Researcher: How does a binder grip a target loop where a bulky tryptophan sits among small polar side chains and backbone groups seeking hydrogen bonds? That is the problem at this site on a HEPN domain-containing protein from the PVC group.

The target is: MPPLPEDSSGRDSDMRKFAKVEWKRAWLSLESARQLSKSDPNSAASRAYYAVFHGLTAYFALQGKSFTKHTAIRSALHRDLVNTWILSSECGQTFDFLMDLRETGDYGGITQVTEDNANLAIEKANLFLDSIKAASKGLAAMKFTKK

The starting 74-residue minibinder is: QSPEELANQEAALKVLERFVAGPGTPLSEDDVVALAKAIATPEGKEFLQDVQKNSPDPALVRAILREAYERAQQ

Computed backbone of the complex, before any changes:
Amino acid sequence: MPPLPEDSSGRDSDMRKFAKVEWKRAWLSLESARQLSKSDPNSAASRAYYAVFHGLTAYFALQGKSFTKHTAIRSALHRDLVNTWILSSECGQTFDFLMDLRETGDYGGITQVTEDNANLAIEKANLFLDSIKAASKGLAAMKFTKK
Amino acid sequence: QSPEELANQEAALKVLERFVAGPGTPLSEDDVVALAKAIATPEGKEFLQDVQKNSPDPALVRAILREAYERAQQ
């Protein structure tokens, strides 16, 4: 469920709940990418991109920000996190690389993601999520209940 | 790049080199101004991103630049 308008006390609680859902999705997407890297590298690349997309969504949700477009969150990453020295420029390059690779894997026609590029995507996505976690006490404190 | 921009970049580099050589020194207001002048332009940001990447302690350099950026916004 996307964030809904509520009174100010309810909105902050909803944004934290949304951030927790998105942060869990980020790590689950990364694990899915690992499971797919050999058998379906195109899908693995897509999952690696969505790992970092959900990670950024969680980060910004804790700041009360949300985005409807992939290009808007990319712009916010560079403007608010990379250009402000919160994250390294490698984080910005990782996001751009994964965004481009996802497009190849999802829409590239006869062009396909290689297993080597899927493995690289997974490695870079993991490092990206570690960087986001290090930059946010709120995300670093999140715990997930096992089923 | 203008001579002023290059001088700002050199001053910022000297601040960063001093902190890498002796961590724990407080970041003075003069240090903040020197760093802020360099990061005020796209060329200065790119220069300092390269300095940070090639530093013996890239995480320390990024933390110093982040602190200077934040203090300059106040």
């Amino acid at each position: 469920m996307p964030p809904l308008p509520e009174d100010s006390s309810g909105r902050d609680s909803d944004m934290r709940k949304f951030a927790k859902v998105e942060w869990k999705r980020a790590w689950l997407s990364l694990e899915s990418a690992r499971q797919l890297s050999k058998s379906d590298p195109n899908s693995a690349a897509s999952r690696a991109y969505y790992a970092v997309f959900h990670g950024l969504t969680a980060y910004f949700a804790l700041q009360g920000k949300s985005f409807t477009k992939h290009t808007a969150i990319r712009s916010a990453l560079h403007r608010d996190l990379v250009n402000t020295w919160i994250l390294s420029s490698e984080c910005g390059q990782t996001f751009d690389f994964l965004m481009d690779l996802r497009e190849t894997g999802d829409y590239g026609g006869i062009t396909q993601v290689t297993e080597d590029n899927a493995n690289l995507a997974i490695e870079k996505a993991n490092l990206f999520l570690d960087s986001i976690k290090a930059a946010s006490k709120g995300l670093a404190a999140m715990k997930f209940t096992k089923k | 790049q203008s001579p002023e921009e290059l001088a700002n970049q050199e001053a910022a580099l000297k601040v960063l080199e001093r902190f890498v050589a002796g961590p724990g020194t407080p970041l003075s207001e003069d240090d903040v101004v020197a760093l802020a002048k360099a990061i005020a332009t796209p060329e200065g940001k790119e220069f300092l991103q390269d300095v940070q990447k090639n530093s013996p302690d890239p995480a320390l350099v990024r933390a110093i630049l982040r602190e200077a950026y934040e203090r300059a916004q106040q």

Modeller: Every structure and binding outcome here is computed, with none measured in an assay. The site runs from the target's Val82 to Glu90, a loop and its flanking helical residues. Against target Trp85, the binder places Ile39 from helix 2, Leu48 and Gln49 from helix 3, and Arg62, Leu65, Arg66 and Tyr69 from helix 4.

Researcher: Is the K53R mutant predicted to be a stronger binder?

Modeller: No, it is predicted to bind about as well. On binder helix 3, Lys53 only grazes target Glu90, while arginine rests against target Ser89 and hydrogen-bonds to it. That contact brings no evident benefit, so the starting design stays.

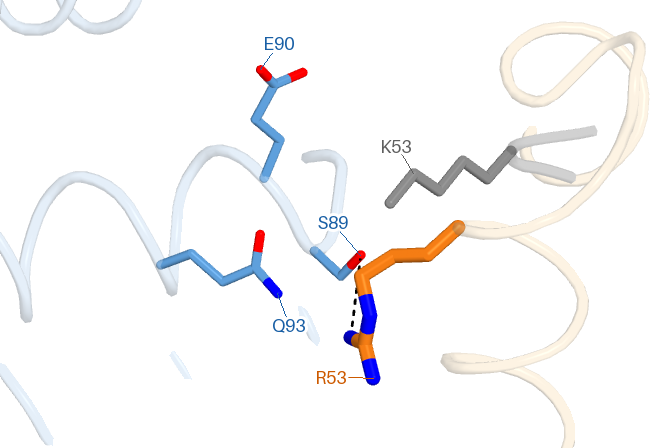
K53R beside target Ser89, Glu90 and Gln93, with the old side chain gray, the new one orange and target residues blue. Throughout, dashed lines are the polar contacts of just the one model drawn; the description keeps to bonds found in a majority of the models.

Researcher: Does L65F improve recognition of the target?

Modeller: No, predicted recognition worsens. The binder's Leu65 lies against target Trp85, and with phenylalanine there is no reliable bound arrangement. Both side chains are hydrophobic, so the rigid ring may simply be the wrong shape.

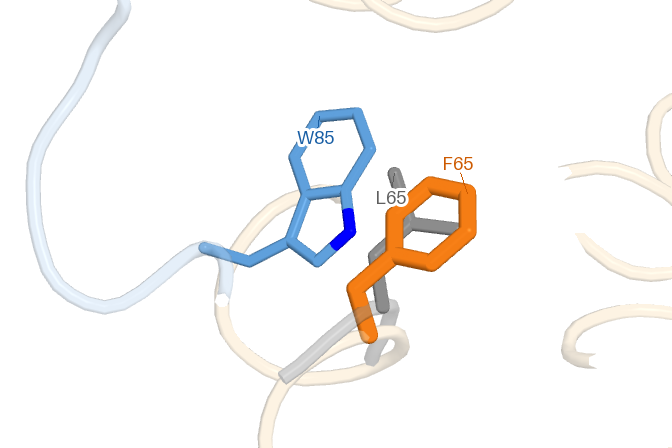
L65F overlaid on the earlier pose, beside target Trp85.

Researcher: Would switching to K45R+Q49H improve our hit?

Modeller: Yes, it is a predicted improvement, and both helix 3 mutations carry forward. Lys45 hardly reaches target Trp85, whereas Arg45 settles against target Asn83. His49 keeps the glutamine's contacts with target Trp85 and Ser89 and adds Val82. Wider coverage of the site probably helps, though neither mutation can be credited alone.

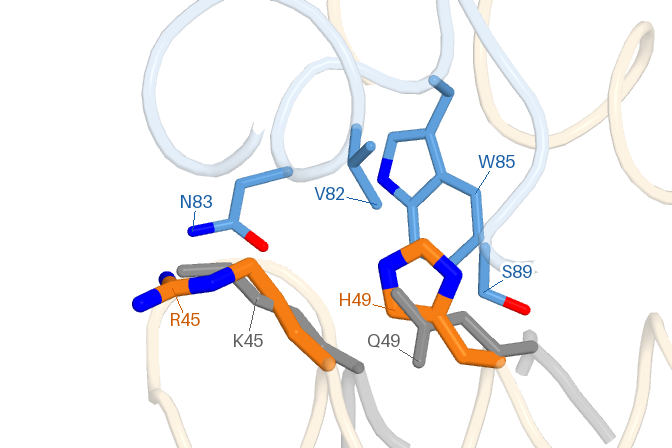
K45R+Q49H with target Val82, Asn83, Trp85 and Ser89.

Researcher: Is binding preserved, improved or reduced after I39M?

Modeller: Improved, in the prediction, so Met39 is kept. In the best design so far, the binder's Ile39 only brushes target Trp85, while methionine packs against it. The longer, flexible side chain plausibly closes a gap between helix 2 and the ring.

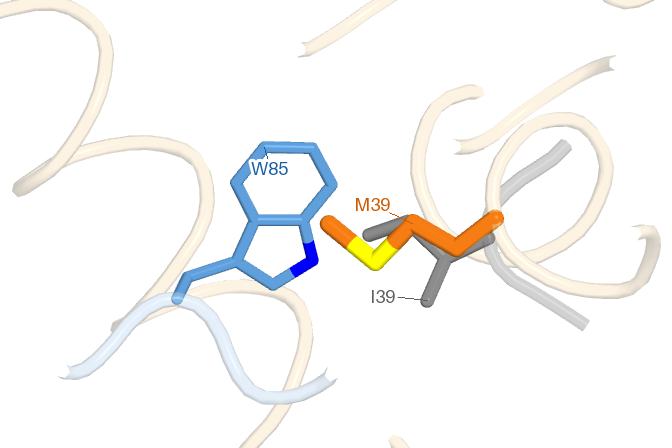
I39M beside target Trp85.

Researcher: Does L48Q+R66I make the binder less effective?

Modeller: Yes, it is predicted to be far less effective, with no dependable pose. Glutamine puts a polar amide where Leu48 meets target Trp85. Isoleucine cannot supply the side-chain hydrogen bonding of Arg66, which bonds to the target's Thr84 backbone and contacts Trp85 and Ile86. Either change could be responsible.

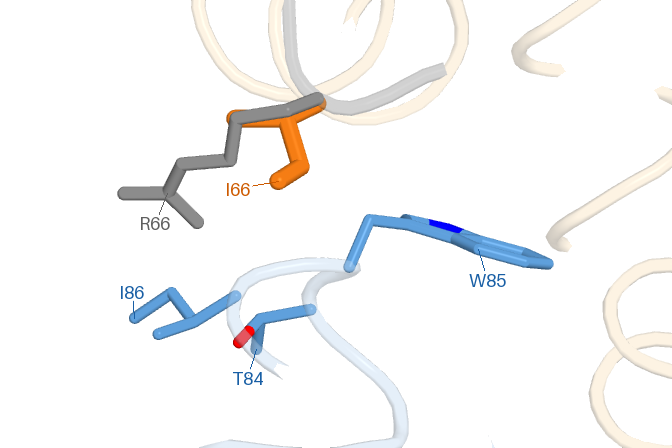
R66I overlaid on the earlier pose, with target Thr84, Trp85 and Ile86.

Researcher: Is H49A+Y69R a stronger binder?

Modeller: No, it is computed to be much weaker and cannot be placed confidently. His49 hydrogen-bonds to the target's Val82 backbone, which alanine's methyl group cannot do. Arginine also introduces a charge where Tyr69 covers target Thr84 and Trp85. Both may contribute.

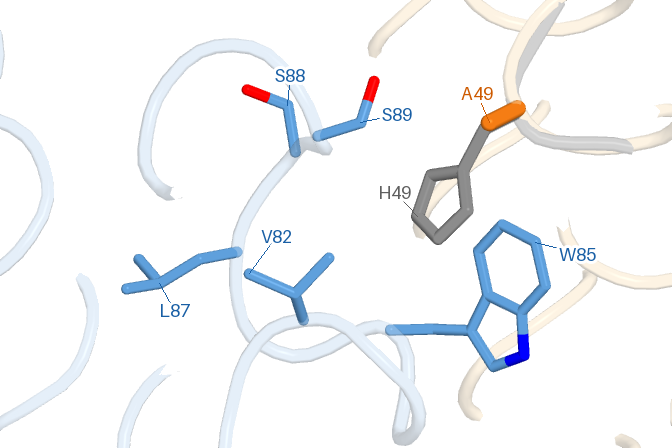
H49A overlaid on the earlier pose, near target Val82, Trp85 and Ser89.

Researcher: Does H49F give better recognition?

Modeller: No, modelled recognition worsens. Phenylalanine still contacts target Val82, Trp85 and Ser89, but the backbone hydrogen bond disappears, and the binder's Arg45 and Tyr69 lose touch with Trp85. This suggests that histidine's ring nitrogens offer something beyond flat packing.

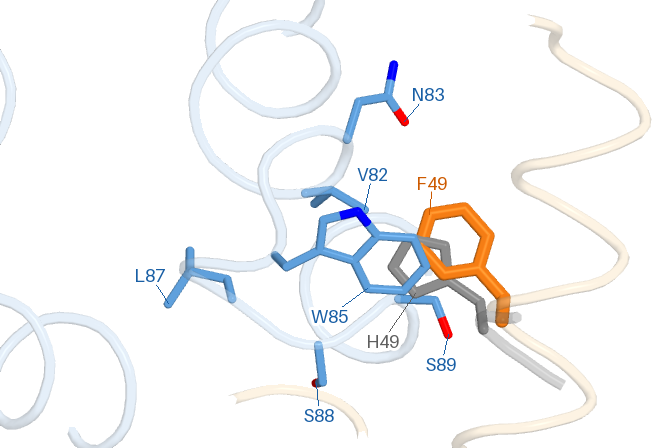
H49F near target Val82, Trp85 and Ser89.

Researcher: Would replacing the best design so far with Q52A+K53R be an improvement?

Modeller: Yes, the predictions favor it, and both mutations stay. Gln52 skims target Ser88, and alanine makes no lasting contact. Where Lys53 only grazes target Glu90, Arg53 now forms a salt bridge to it and hydrogen-bonds to Ser89. The binder's His49 gains contact with target Ser88 and a hydrogen bond to the Ser89 backbone, although binder Arg66 leaves Trp85. K53R alone is neutral in the starting design, so the gain may depend on Ala52 or the mutations already adopted.

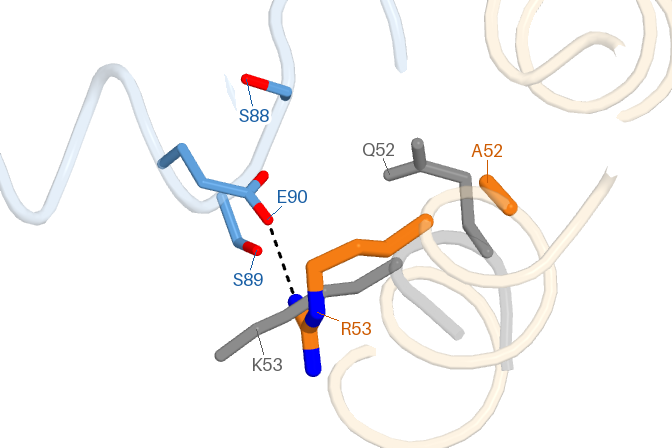
Q52A+K53R with target Ser88, Ser89 and Glu90.

Researcher: Does R62P+L65I preserve, improve or reduce binding?

Modeller: Predicted binding is greatly reduced, and no convincing pose emerges. Arg62 normally rests on target Ser88 and Leu65 on target Trp85. Proline may distort helix 4, and isoleucine branches closer to the backbone than leucine, but their effects cannot be separated.

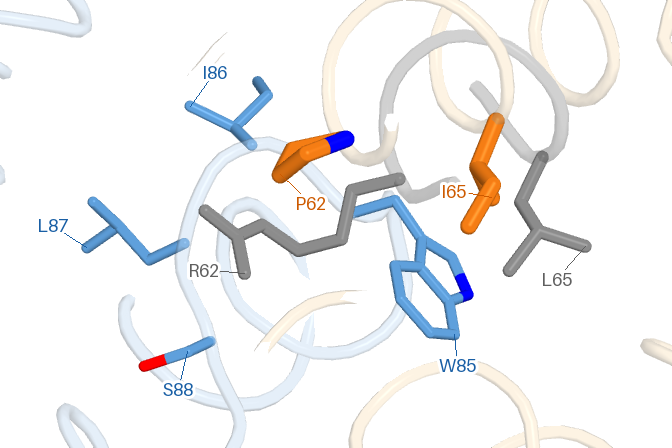
R62P+L65I with target Trp85, Ile86, Leu87 and Ser88.

Researcher: Does L65Y+Y69F leave the binder less effective?

Modeller: Yes, far less effective by prediction. Yet Tyr65 still meets target Trp85, Phe69 keeps target Thr84 and adds Trp85, and binder Arg62 gains target Leu87. These contacts do not explain the loss.

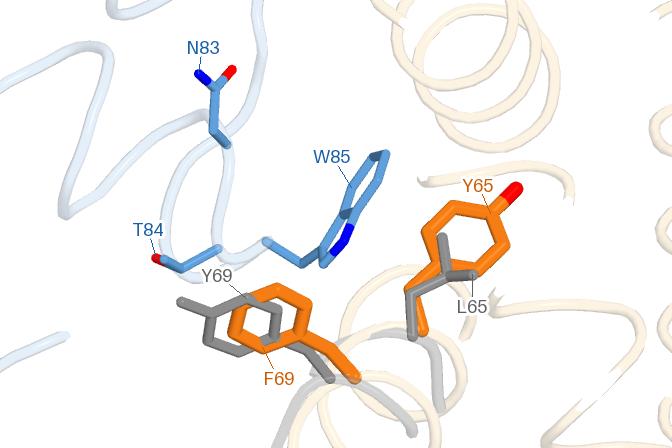
L65Y+Y69F with target Asn83, Thr84 and Trp85.

Researcher: Does the H49R+L65A mutant bind more strongly?

Modeller: No, it is expected to bind far more weakly, and its placement is uncertain. It gives up the histidine that bonds to the target backbone at Val82 and Ser89, and trims the leucine against Trp85 to a methyl group, possibly leaving a cavity.

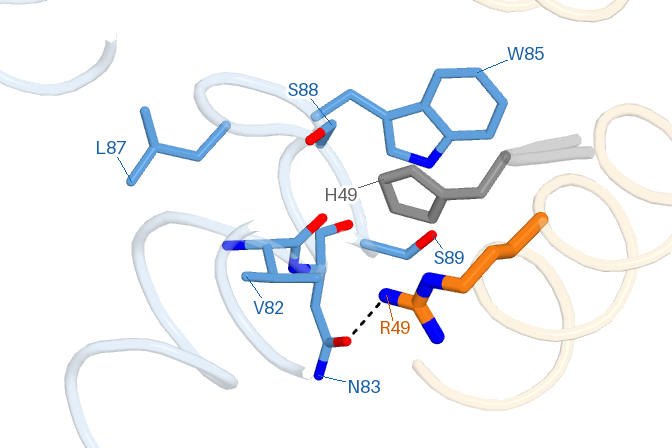
H49R near target Val82, Trp85 and Ser89.

Researcher: Is the target better recognized with L48Q+L65V?

Modeller: No, predicted recognition falls sharply, with no trustworthy pose. Both binder leucines contact target Trp85. Making one polar and shortening the other probably erodes the ring's hydrophobic surroundings.

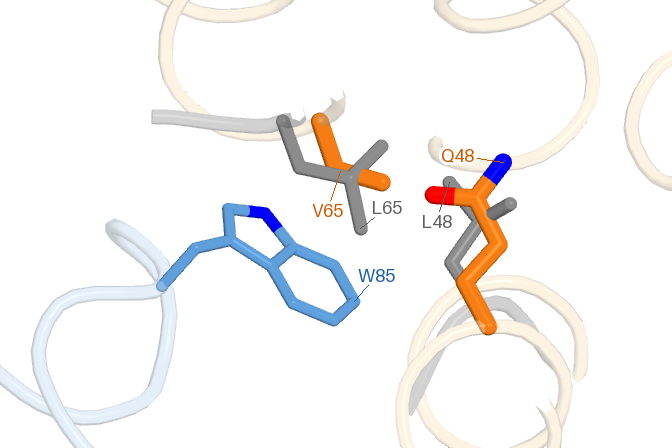
L48Q+L65V beside target Trp85.

Researcher: Would adopting L65W improve our hit?

Modeller: No, it is a large predicted setback. Leucine's contact with target Trp85 gives way to an uncertain pose, perhaps because a second indole ring cannot fit that space.

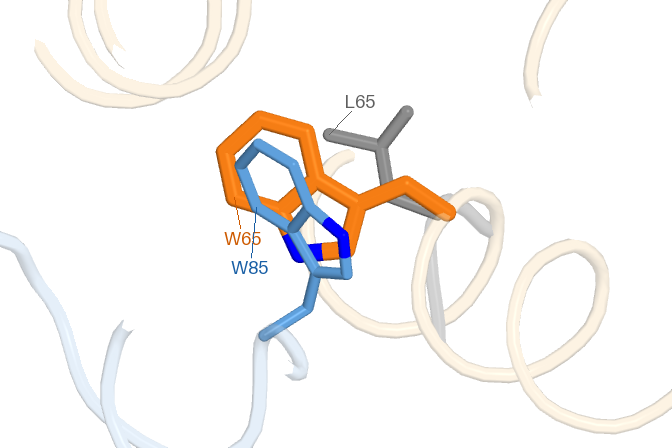
L65W overlaid on the earlier pose, beside target Trp85.

Researcher: With H49R alone, is binding preserved, improved or reduced?

Modeller: Greatly reduced in the model, with no settled pose even though Leu65 is intact. Arginine can donate hydrogen bonds, but its long, charged side chain presumably cannot reproduce histidine's compact fit between target Val82 and Ser89.

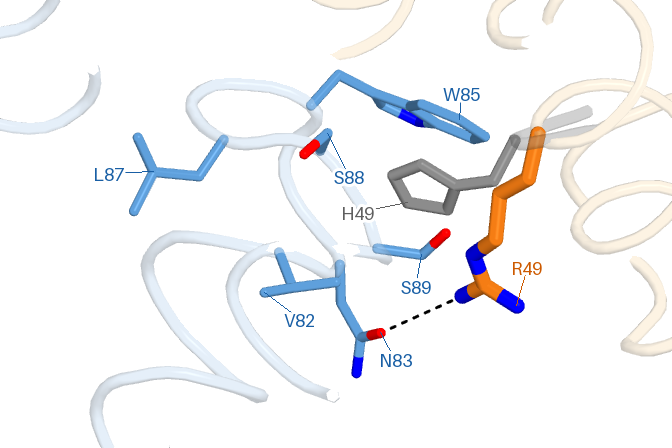
H49R with target Val82, Trp85, Ser88 and Ser89.

Researcher: Does L65V render the binder less effective?

Modeller: Yes, it is predicted to be much less effective. Valine still touches target Trp85, but binder Met39 loses that ring and binder Arg45 loses target Asn83. A shorter side chain here seems to disturb how other residues seat.

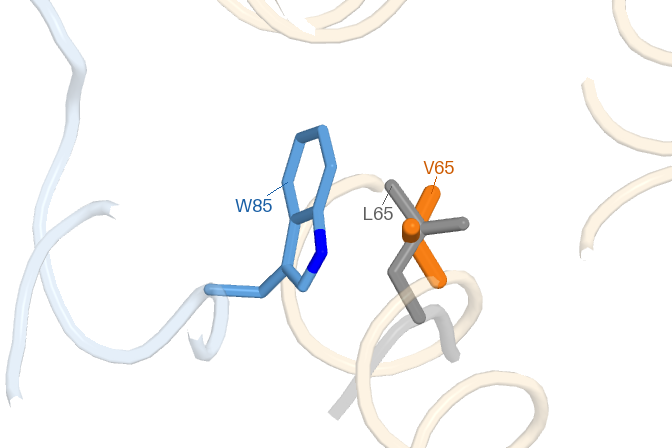
L65V beside target Trp85.

Researcher: Is P3A+H49W a stronger binder?

Modeller: No, it is predicted to be weaker. Position 3, in binder helix 1, has no stable target contact either way. Trp49 lies along target residues 85 to 88 without histidine's hydrogen bonds. Binder Arg45 gains bonds to the target's Val82 and Asn83 backbone, but Arg53 loses its salt bridge to target Glu90. The bulky ring is the likelier cause, though it is not isolated.

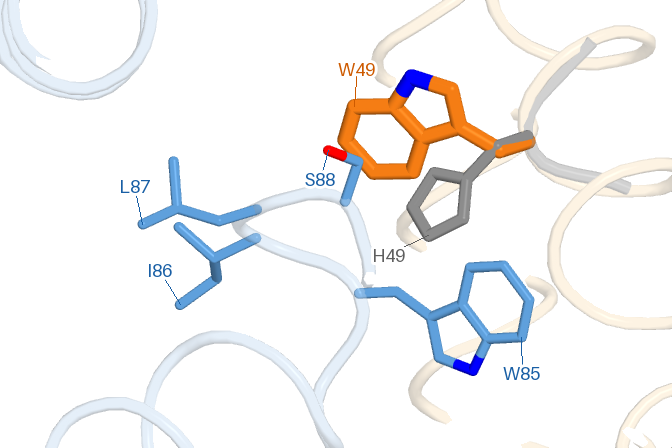
H49W with target Trp85, Ile86, Leu87 and Ser88, the old binder overlaid on the new pose.

Researcher: Does M39L+H49A confer improved recognition?

Modeller: No, computed recognition is far worse, with no reliable placement. Leucine may lack methionine's reach toward target Trp85, while alanine removes histidine's ring and its bonds to the target backbone. Each one's share is unknown.

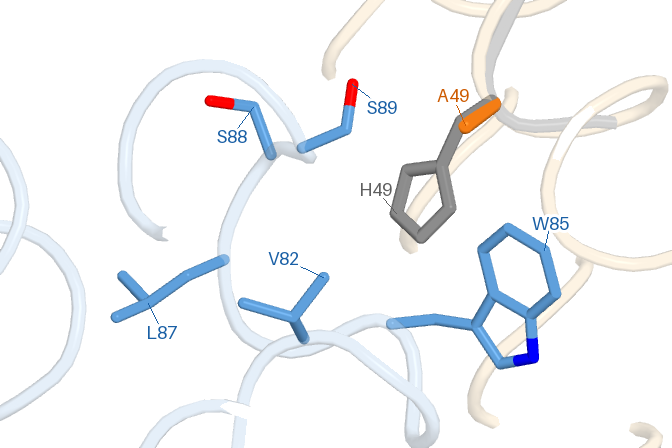
H49A overlaid on the earlier pose, with target Val82, Trp85 and Ser89.

Researcher: Would moving to R62G improve the hit?

Modeller: No, that is a major predicted setback. Arg62 leans on target Ser88, whereas glycine scarcely reaches Trp85, although binder Arg66 regains that ring. Besides the lost packing, glycine's flexibility may loosen helix 4.

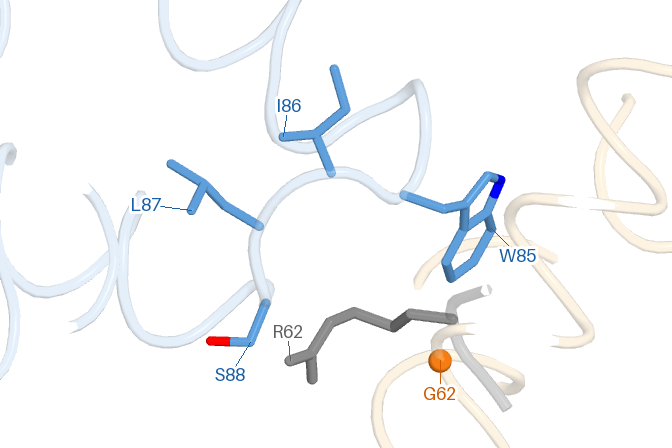
R62G with target Trp85, Ile86, Leu87 and Ser88.

Researcher: Following E17R, is binding preserved, improved or reduced?

Modeller: Predicted binding is sharply reduced. Glu17, on binder helix 1, has no persistent target contact. Arg17 meets target Asn83 and Trp85, but the binder sits differently. The charge reversal may disfavor the earlier arrangement, though the contacts do not show why.

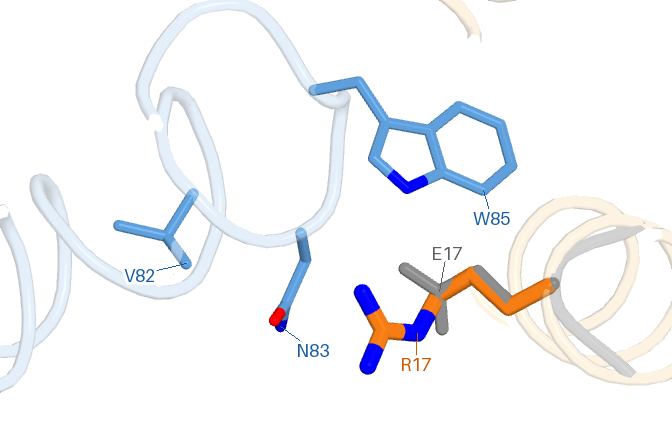
E17R with target Val82, Asn83 and Trp85, the old binder overlaid on the new pose.

Researcher: Which design is best overall?

Modeller: The one carrying I39M+K45R+Q49H+Q52A+K53R. It is predicted to bind far better than the start, with a confidently modelled interface.

Its sequence is: QSPEELANQEAALKVLERFVAGPGTPLSEDDVVALAKAMATPEGREFLHDVARNSPDPALVRAILREAYERAQQ

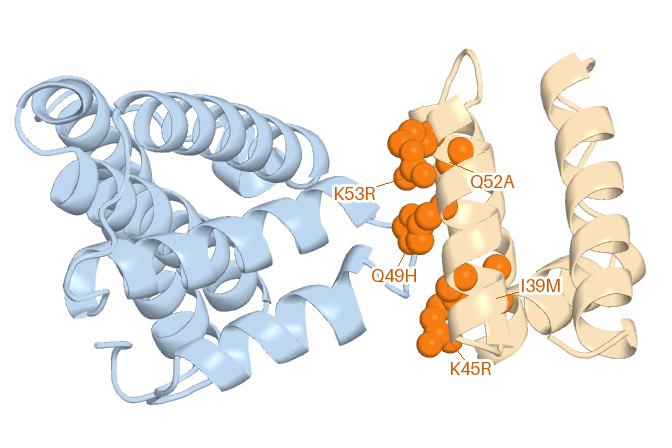
The final complex, with the target pale blue, the binder pale orange and side chains that differ from the start as orange spheres.

Researcher: What does this target want from a binder?

Modeller: The predictions favor a closely fitted hydrophobic pocket for target Trp85, built from the binder's Met39, Leu48 and Leu65. Methionine outperforms isoleucine at 39, and leucine at 65 beats both smaller valine and larger aromatics. The case for Leu48 rests on paired mutations.

Around that pocket, they favor polar side chains matched to the site. Binder His49 bridges the target backbone at Val82 and Ser89. Binder Arg45, Arg53, Arg62 and Arg66 meet target Asn83, Glu90, Ser88 and Thr84 respectively, and Tyr69 also covers Thr84, though the individual worth of most is unresolved.

They disfavor resizing position 65, replacing His49, putting glycine at 62 or arginine at 17, and probably adding polarity at 48 or proline in helix 4. Shape and hydrogen-bond placement appear to matter more than simply adding contacts.